# Substitutions in a nanobody against an enamine/imine deaminase

Our target was an enamine/imine deaminase, or possibly a single domain of it. The site was a mostly helical surface, where leucine and methionine side chains lay among lysines and glutamates.

Target sequence: MRKLISSGSHLEEPIGFSRACRVGNLISVSGTAPIKDGQTAYIGDVYAQTKYCMELSMKAILEAGGEPAGIIRTRIMLTDISRWEEAAKAHGELFSTIKPACTFVEVSRFIDLAWLVETEMDCVLG

Our binder was a nanobody of 118 residues, which began as: EVQLVESGGGLVQPGRSLTLSCAASGFISESIFMGWYRQAPGKQRELVAAIIGEVTEYADSVKGRFTISRDNAKNSIYLQMNSLRPEDTALYYCARLMYDFEVGGTVWGQGTQVTVSS

Modelled complex:
Amino acid sequence: MRKLISSGSHLEEPIGFSRACRVGNLISVSGTAPIKDGQTAYIGDVYAQTKYCMELSMKAILEAGGEPAGIIRTRIMLTDISRWEEAAKAHGELFSTIKPACTFVEVSRFIDLAWLVETEMDCVLG
Amino acid sequence: EVQLVESGGGLVQPGRSLTLSCAASGFISESIFMGWYRQAPGKQRELVAAIIGEVTEYADSVKGRFTISRDNAKNSIYLQMNSLRPEDTALYYCARLMYDFEVGGTVWGQGTQVTVSS
Repeated sequence: MRKLISSGSHLEEPIGFSRACRVGNLISVSGTAPIKDGQTAYIGDVYAQTKYCMELSMKAILEAGGEPAGIIRTRIMLTDISRWEEAAKAHGELFSTIKPACTFVEVSRFIDLAWLVETEMDCVLG
Repeated sequence: EVQLVESGGGLVQPGRSLTLSCAASGFISESIFMGWYRQAPGKQRELVAAIIGEVTEYADSVKGRFTISRDNAKNSIYLQMNSLRPEDTALYYCARLMYDFEVGGTVWGQGTQVTVSS
């Protein structure tokens, strides 16, 4: 069984991607940018952008039938790794008890220069 | 320890409204991730609505009819259910979506029955 979760982005059809994809017990959530109502949210704020990206990713997991307790992987991509502690604060607030496998990594840039962070998540249903 | 107590269920006629309440006791973090699930006889429990920080999620079957809300001062969430249909009949559960070490997972309430019937 395959289920695709849409974010509503007009880019999903021409590029061929989903906000999240579920096959059986496994849910993978795409790289998620801090977009709220069609615009970049929390410009300049790594903590708030990270928190919001992860909230959007969790929304997709819930829509796919997953639960936060089943999240096994988070990946936080930053344009400036020196700010990793700001992102880590947001991550810790959400995942201090779940403790998924986690990666922080620097990337040179995202599609929109105002995106300081994107997040990815994987979830396994129990 | 966290406990969840639902209220507001009952028997109503199609087209009418109900408001469900869920009060949380015990320690609740500032980032409250909570939701409503329901389970009809013979079916799996399904998500109805969730608050995930500043974002919300709704099942397709309830969009436009149900609204989830939060009252931080009362450590409570609510589900406003409008235009109720017979297929909304189910046991409705409140859930705290964060992992809880004492329970070993999601914290669930005992549930409140909603029956939509003429």

Residues are numbered sequentially along each chain, without an antibody numbering scheme. Every structure and outcome here was a prediction, with no measured affinity behind it.

In the starting model, the nanobody's CDR2 loop lay along the target helix carrying Y52, E55 and K59, while CDR3 reached target P68, L94 and T97. Each variant was made from, and compared with, the best design at that point, which I'll call the parent sequence.

## V55T and M98L

Let's begin with two hydrophobic residues. In CDR2, V55 rested against target Y52, E55 and K59, and in CDR3, M98 touched target L94. Together, these substitutions were predicted to render the nanobody far less potent at binding. No reliable pose emerged. Threonine's hydroxyl may have been costly to bury, but the leucine could also have been responsible.

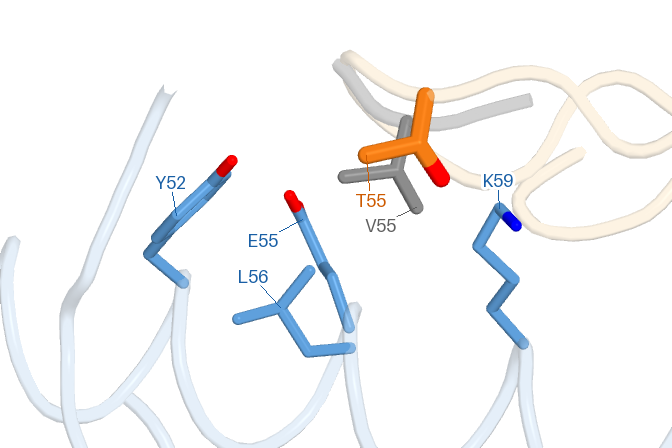
V55T beside target Y52, E55, L56 and K59, with the old side chain gray, the new one orange and target residues blue. Each close-up shows one of several predicted models, with close polar atoms joined by dashes; only those that persist from model to model count as bonds in the text.

## G53Y and E54Y

In CDR2, G53 only grazed target E55, while E54 made a salt bridge to target K36 and a hydrogen bond to Y42. For the double tyrosine variant, predicted affinity fell steeply. The binder could not be placed with confidence; perhaps two rings crowded the loop, or the carboxylate was missed.

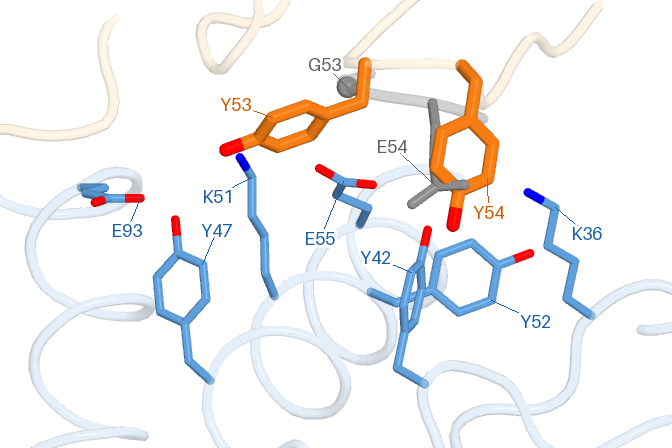
G53Y and E54Y, laid onto the parent's pose, near target K36, Y42, Y52 and E55.

## E54V and Y99F

This variant replaced the same glutamate along with Y99 of CDR3, which lay against target A69, T97 and I98. The pair was expected to weaken binding greatly, and gave no dependable structure. Phenylalanine kept the ring, whereas valine could make neither of the carboxylate's bonds, so I suspect E54V, though the effects were not separated.

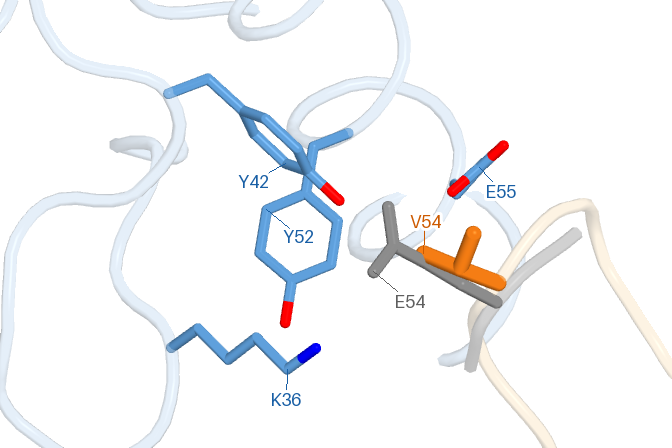
E54V with target K36, Y42, Y52 and E55.

## V55F

Here the CDR2 valine touching target Y52, E55 and K59 became phenylalanine. Predicted recognition of the target was essentially intact, and the parent sequence was retained. The ring kept those neighbours and added target L56, but binder T56 lost its backbone hydrogen bond to target K59. The gain and loss may have cancelled.

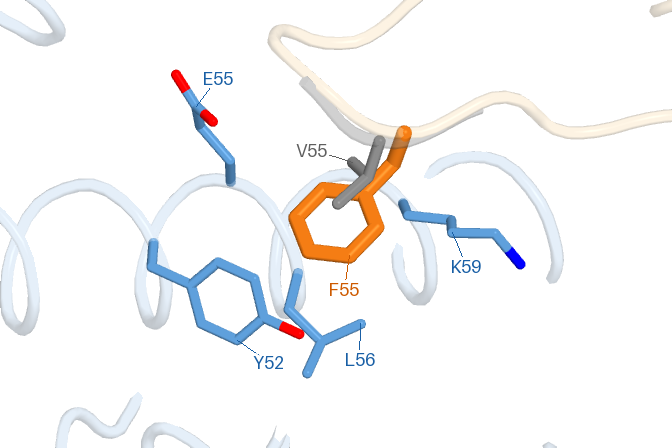
V55F with target Y52, E55, L56 and K59.

## E54M

Now binder E54, the partner of target K36 and Y42, was changed alone. Methionine yielded a binder predicted to grip far less firmly, with no trustworthy pose. It offered length and flexibility without charge, which suggests that the carboxylate itself mattered, even with the target's acidic E55 nearby.

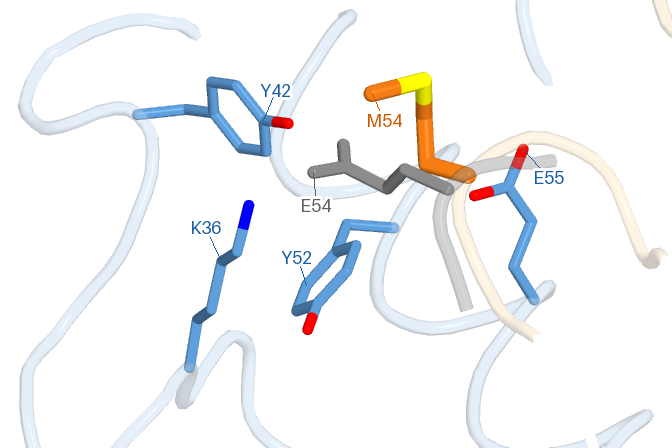
E54M with target K36, Y42, Y52 and E55.

## I52V and E57H

In CDR2, I52 sat among target E55, M58, K59 and L62, while E57 formed a salt bridge with target K59, close to the like charge of E63. These substitutions rendered the binder much less potent in the prediction. Its placement was uncertain, and either lost packing or the lost charge pair could have contributed.

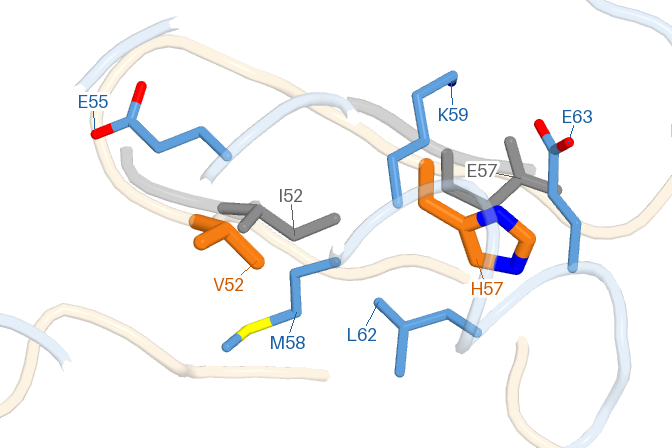
I52V and E57H with target E55, M58, K59, L62 and E63.

## V55R

Arginine next replaced the binder valine that met target Y52, E55 and K59. Computed affinity fell sharply relative to the parent sequence, and no convincing complex formed. You might picture arginine pairing with target E55, but it would also bring positive charge toward K59. Since phenylalanine was tolerated, charge seems a likelier problem than bulk.

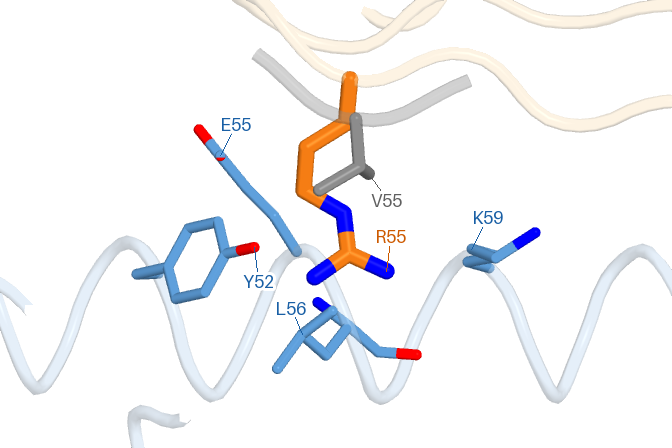
V55R, laid onto the parent's pose, with target Y52, E55, L56 and K59.

## I52Y

Binder I52, seated against the target helix around M58 and L62, became tyrosine. This was expected to weaken binding severely. There was no reliable pose to inspect, but a large ring with a polar tip may have fitted poorly so close to the helix.

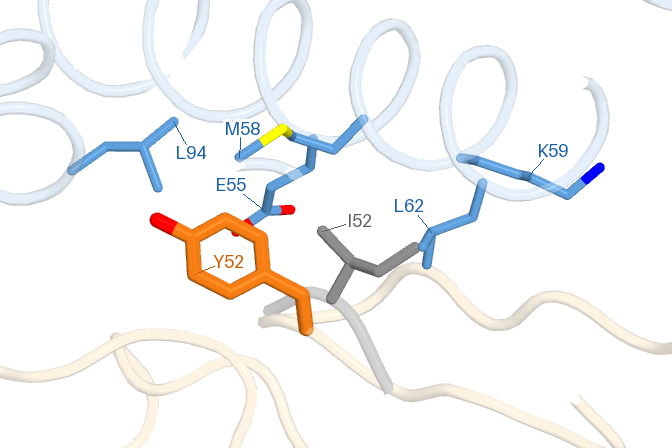
I52Y with target E55, M58, K59, L62 and L94.

## I52V

The same isoleucine, with the same helical neighbours, was then shortened by one carbon. Modelled recognition was far poorer, again without a settled pose. This substitution was thus sufficient for a large loss even without E57H. With both a larger and a smaller residue disfavored, the position appeared to need a close match of shape.

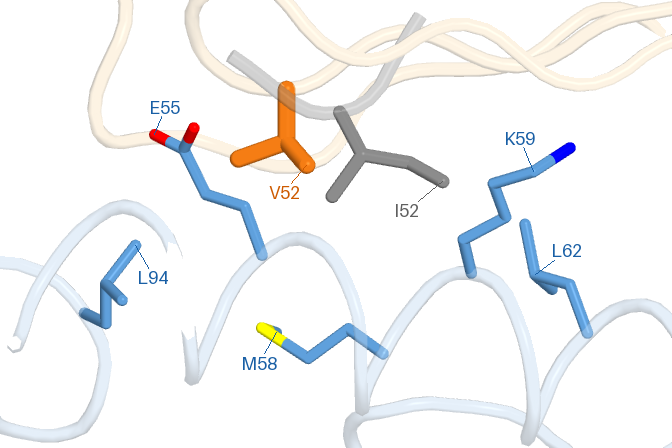
I52V with target E55, M58, K59, L62 and L94.

## F33M

Let's turn to CDR1, where F33 leaned on target M58 and L94. Methionine yielded a binder predicted to grip far more firmly, and this became the parent sequence.

M33 kept target M58 and reached L62 and P68. Around it, binder I52 traded target K59 and L62 for L94, binder M98 gained target M58, and binder E54 lost a backbone hydrogen bond to target E55. A flexible chain probably let this hydrophobic cluster settle better than the rigid ring had.

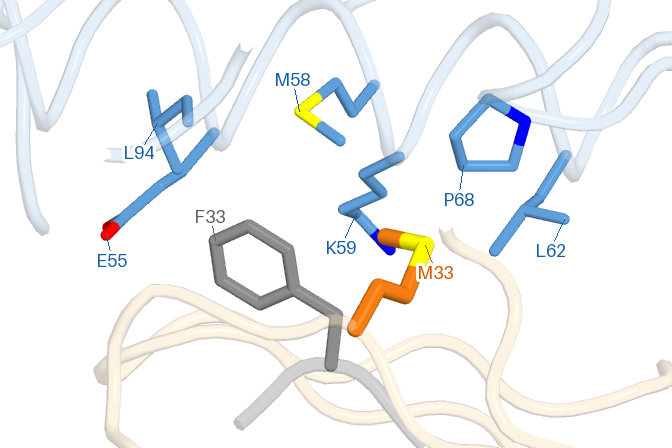
F33M with target M58, L62, P68 and L94.

## G53Q and E57D

Back in CDR2, G53 had scarcely met target E55, and E57 paired with target K59. The substitutions were predicted to render the binder far less potent, and left its pose unresolved. Aspartate kept the charge but shortened its reach, while glutamine may have strained a turn suited to glycine; either could explain the loss.

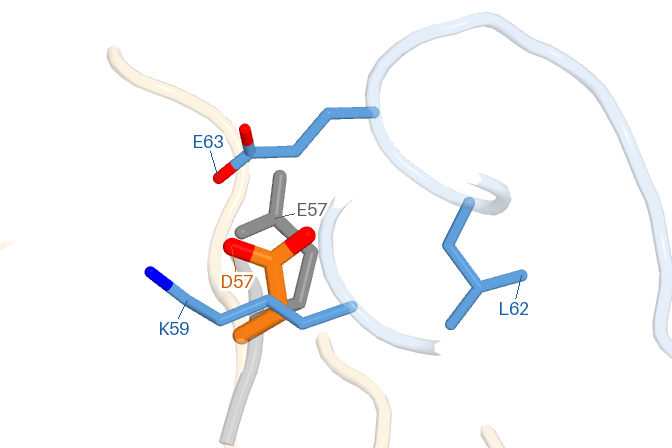
E57D with target K59, L62 and E63.

## E30D and F101P

E30 in CDR1 brushed target E55, and F101 in CDR3 rested on target T97. For this variant, predicted affinity rose, and both substitutions were carried forward. D30 still hardly touched the target, P101 made no steady contact, and binder I52 lost target M58. The contacts did not explain the gain, although proline may have stiffened CDR3 helpfully.

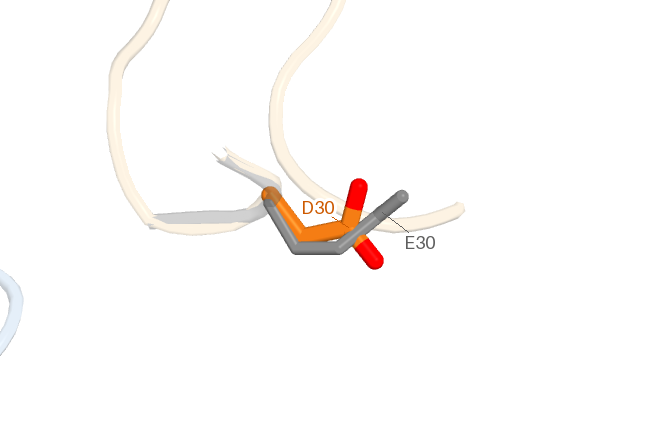
E30D, with no target residue near enough to be drawn.

## S31Y and M33I

In CDR1, S31 hydrogen-bonded to target K51 and touched E93, while M33 met target M58, L62 and P68. Replacing both was expected to weaken binding greatly. Y31 lay against the same neighbours without the hydrogen bond, and I33 exchanged target L62 for L94, with binder I52 shifting the opposite way. The missing bond or the branched side chain's repacking may have been to blame.

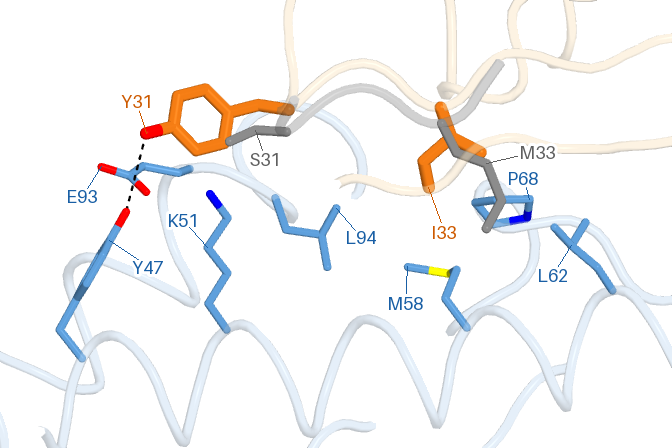
S31Y and M33I with target K51, M58, L62, P68, E93 and L94.

## E57H and M98I

In the parent sequence, binder E57 bridged to target K59, and binder M98 touched target M58. In this variant, predicted recognition was much poorer. H57 gave up the salt bridge and lay on target L62 and E63, while I98 moved to target P68. Binder S31 lost its bond to target K51, and framework L47 lost target L62. The disturbance was widespread, and I can't assign it to one substitution.

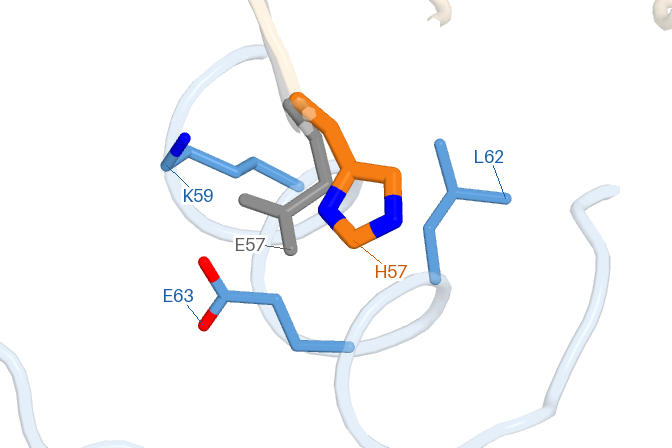
E57H with target K59, L62 and E63.

## E57Y and T106R

Binder E57 sat near both target K59 and the like-charged E63, and T106 in CDR3 hydrogen-bonded to target E67. These substitutions yielded a binder predicted to grip more firmly, which became the parent sequence.

Y57 lay across target L62 and E63, and R106 formed a salt bridge with target E67. In CDR3, M98 gained target P68 and P101 gained target T97, while Y99 lost target I98. The new charge pair, ring packing and relief of repulsion could all have helped. Notice, though, that histidine at 57 had reached the same neighbours in a much poorer variant, so those contacts alone guaranteed nothing.

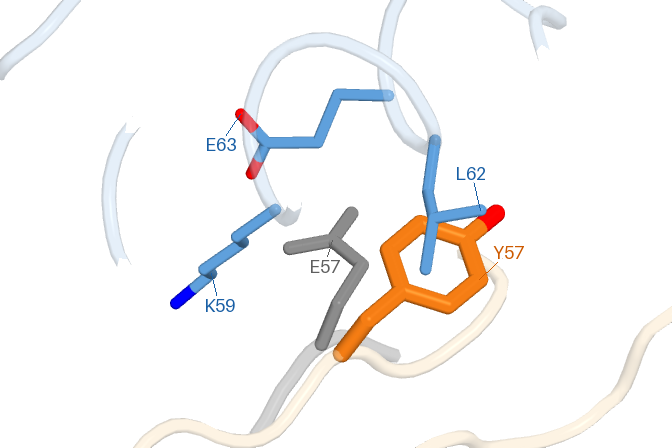
E57Y with target K59, L62 and E63.

## T56Q and L97I

T56 in CDR2 made a backbone hydrogen bond to target K59, and L97 in CDR3 contacted target P68. The pair was predicted to render the binder less potent. Q56 kept the backbone bond, but I97 barely reached the proline. Binder S31, Y99 and P101 also lost contacts, with target K51, A69 and T97 respectively. Moving the branch point at 97 may have loosened CDR3.

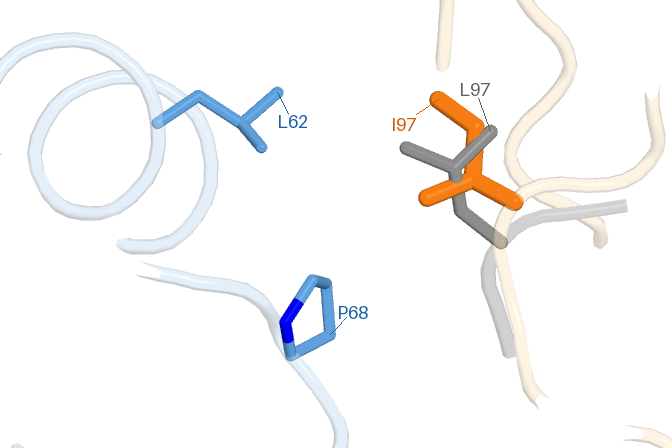
L97I with target L62 and P68.

## D30K and T56F

Binder D30 skimmed target K51 and E55, while binder T56 held its backbone bond to target K59. For this variant, computed affinity fell. F56 preserved that bond, K30 found no steady partner, and binder S31 lost its hold on target K51 and E93. Binder I52 also repacked. A positive charge near target K51 might have displaced CDR1, though D30K was not tested alone.

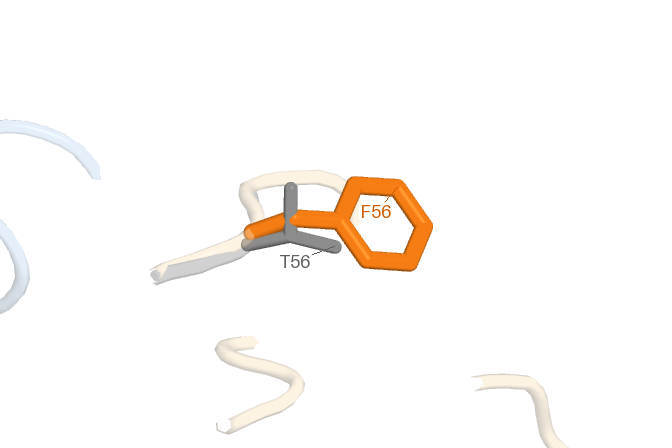
T56F, with no target residue near enough to be drawn.

## S31G

In this parent sequence, binder S31 hydrogen-bonded to both target K51 and E93. Removing its side chain was expected to weaken binding. G31 only grazed target E93 and L94, although binder I52 regained target M58. The serine hydroxyl had probably helped anchor CDR1.

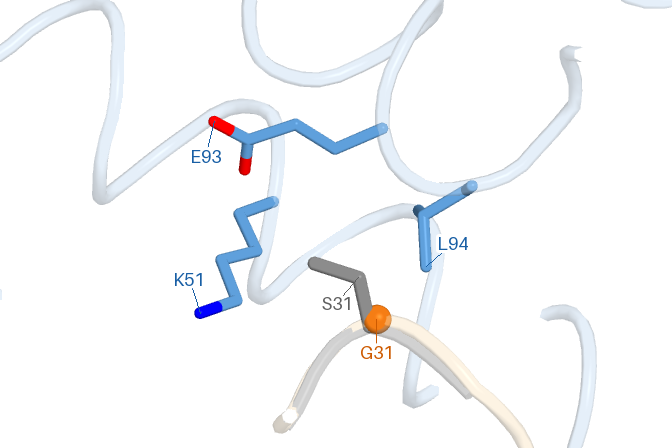
S31G with target K51, E93 and L94.

## E30D, F33M, E57Y, F101P and T106R together

The best design carried these five substitutions. It was predicted to bind far better than the starting nanobody, and its interface was modelled with confidence.

Final sequence: EVQLVESGGGLVQPGRSLTLSCAASGFISDSIMMGWYRQAPGKQRELVAAIIGEVTYYADSVKGRFTISRDNAKNSIYLQMNSLRPEDTALYYCARLMYDPEVGGRVWGQGTQVTVSS

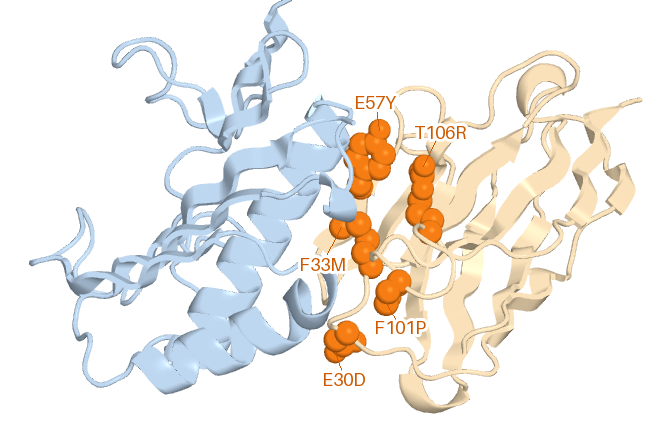
The whole final complex, with the target pale blue, the binder pale orange and side chains that differ from the start as orange spheres.

So what did this target want from a binder? At the hydrophobic patch of target M58, L62, P68 and L94, the predictions favored closely fitted nonpolar side chains. Methionine at binder 33 was the only substitution shown to help alone, and isoleucine at 52 was strongly preferred to valine or tyrosine. Binder L97 and M98 completed the cluster, though their replacements were tested only in pairs.

Around that patch, the predictions favored specific polar partners: binder E54 for target K36 and Y42, and binder S31 for target K51 and E93. Binder 55 accepted a hydrophobic residue, either valine or phenylalanine. Binder Y57, over target L62 and E63, and R106, opposite target E67, were favored as a pair, as were binder D30 and P101.

The things to avoid, by these predictions, were removing the binder's carboxylate at 54 or hydroxyl at 31, resizing 52, and placing arginine at 55. Replacing binder G53 also looked risky, although it was never tried alone.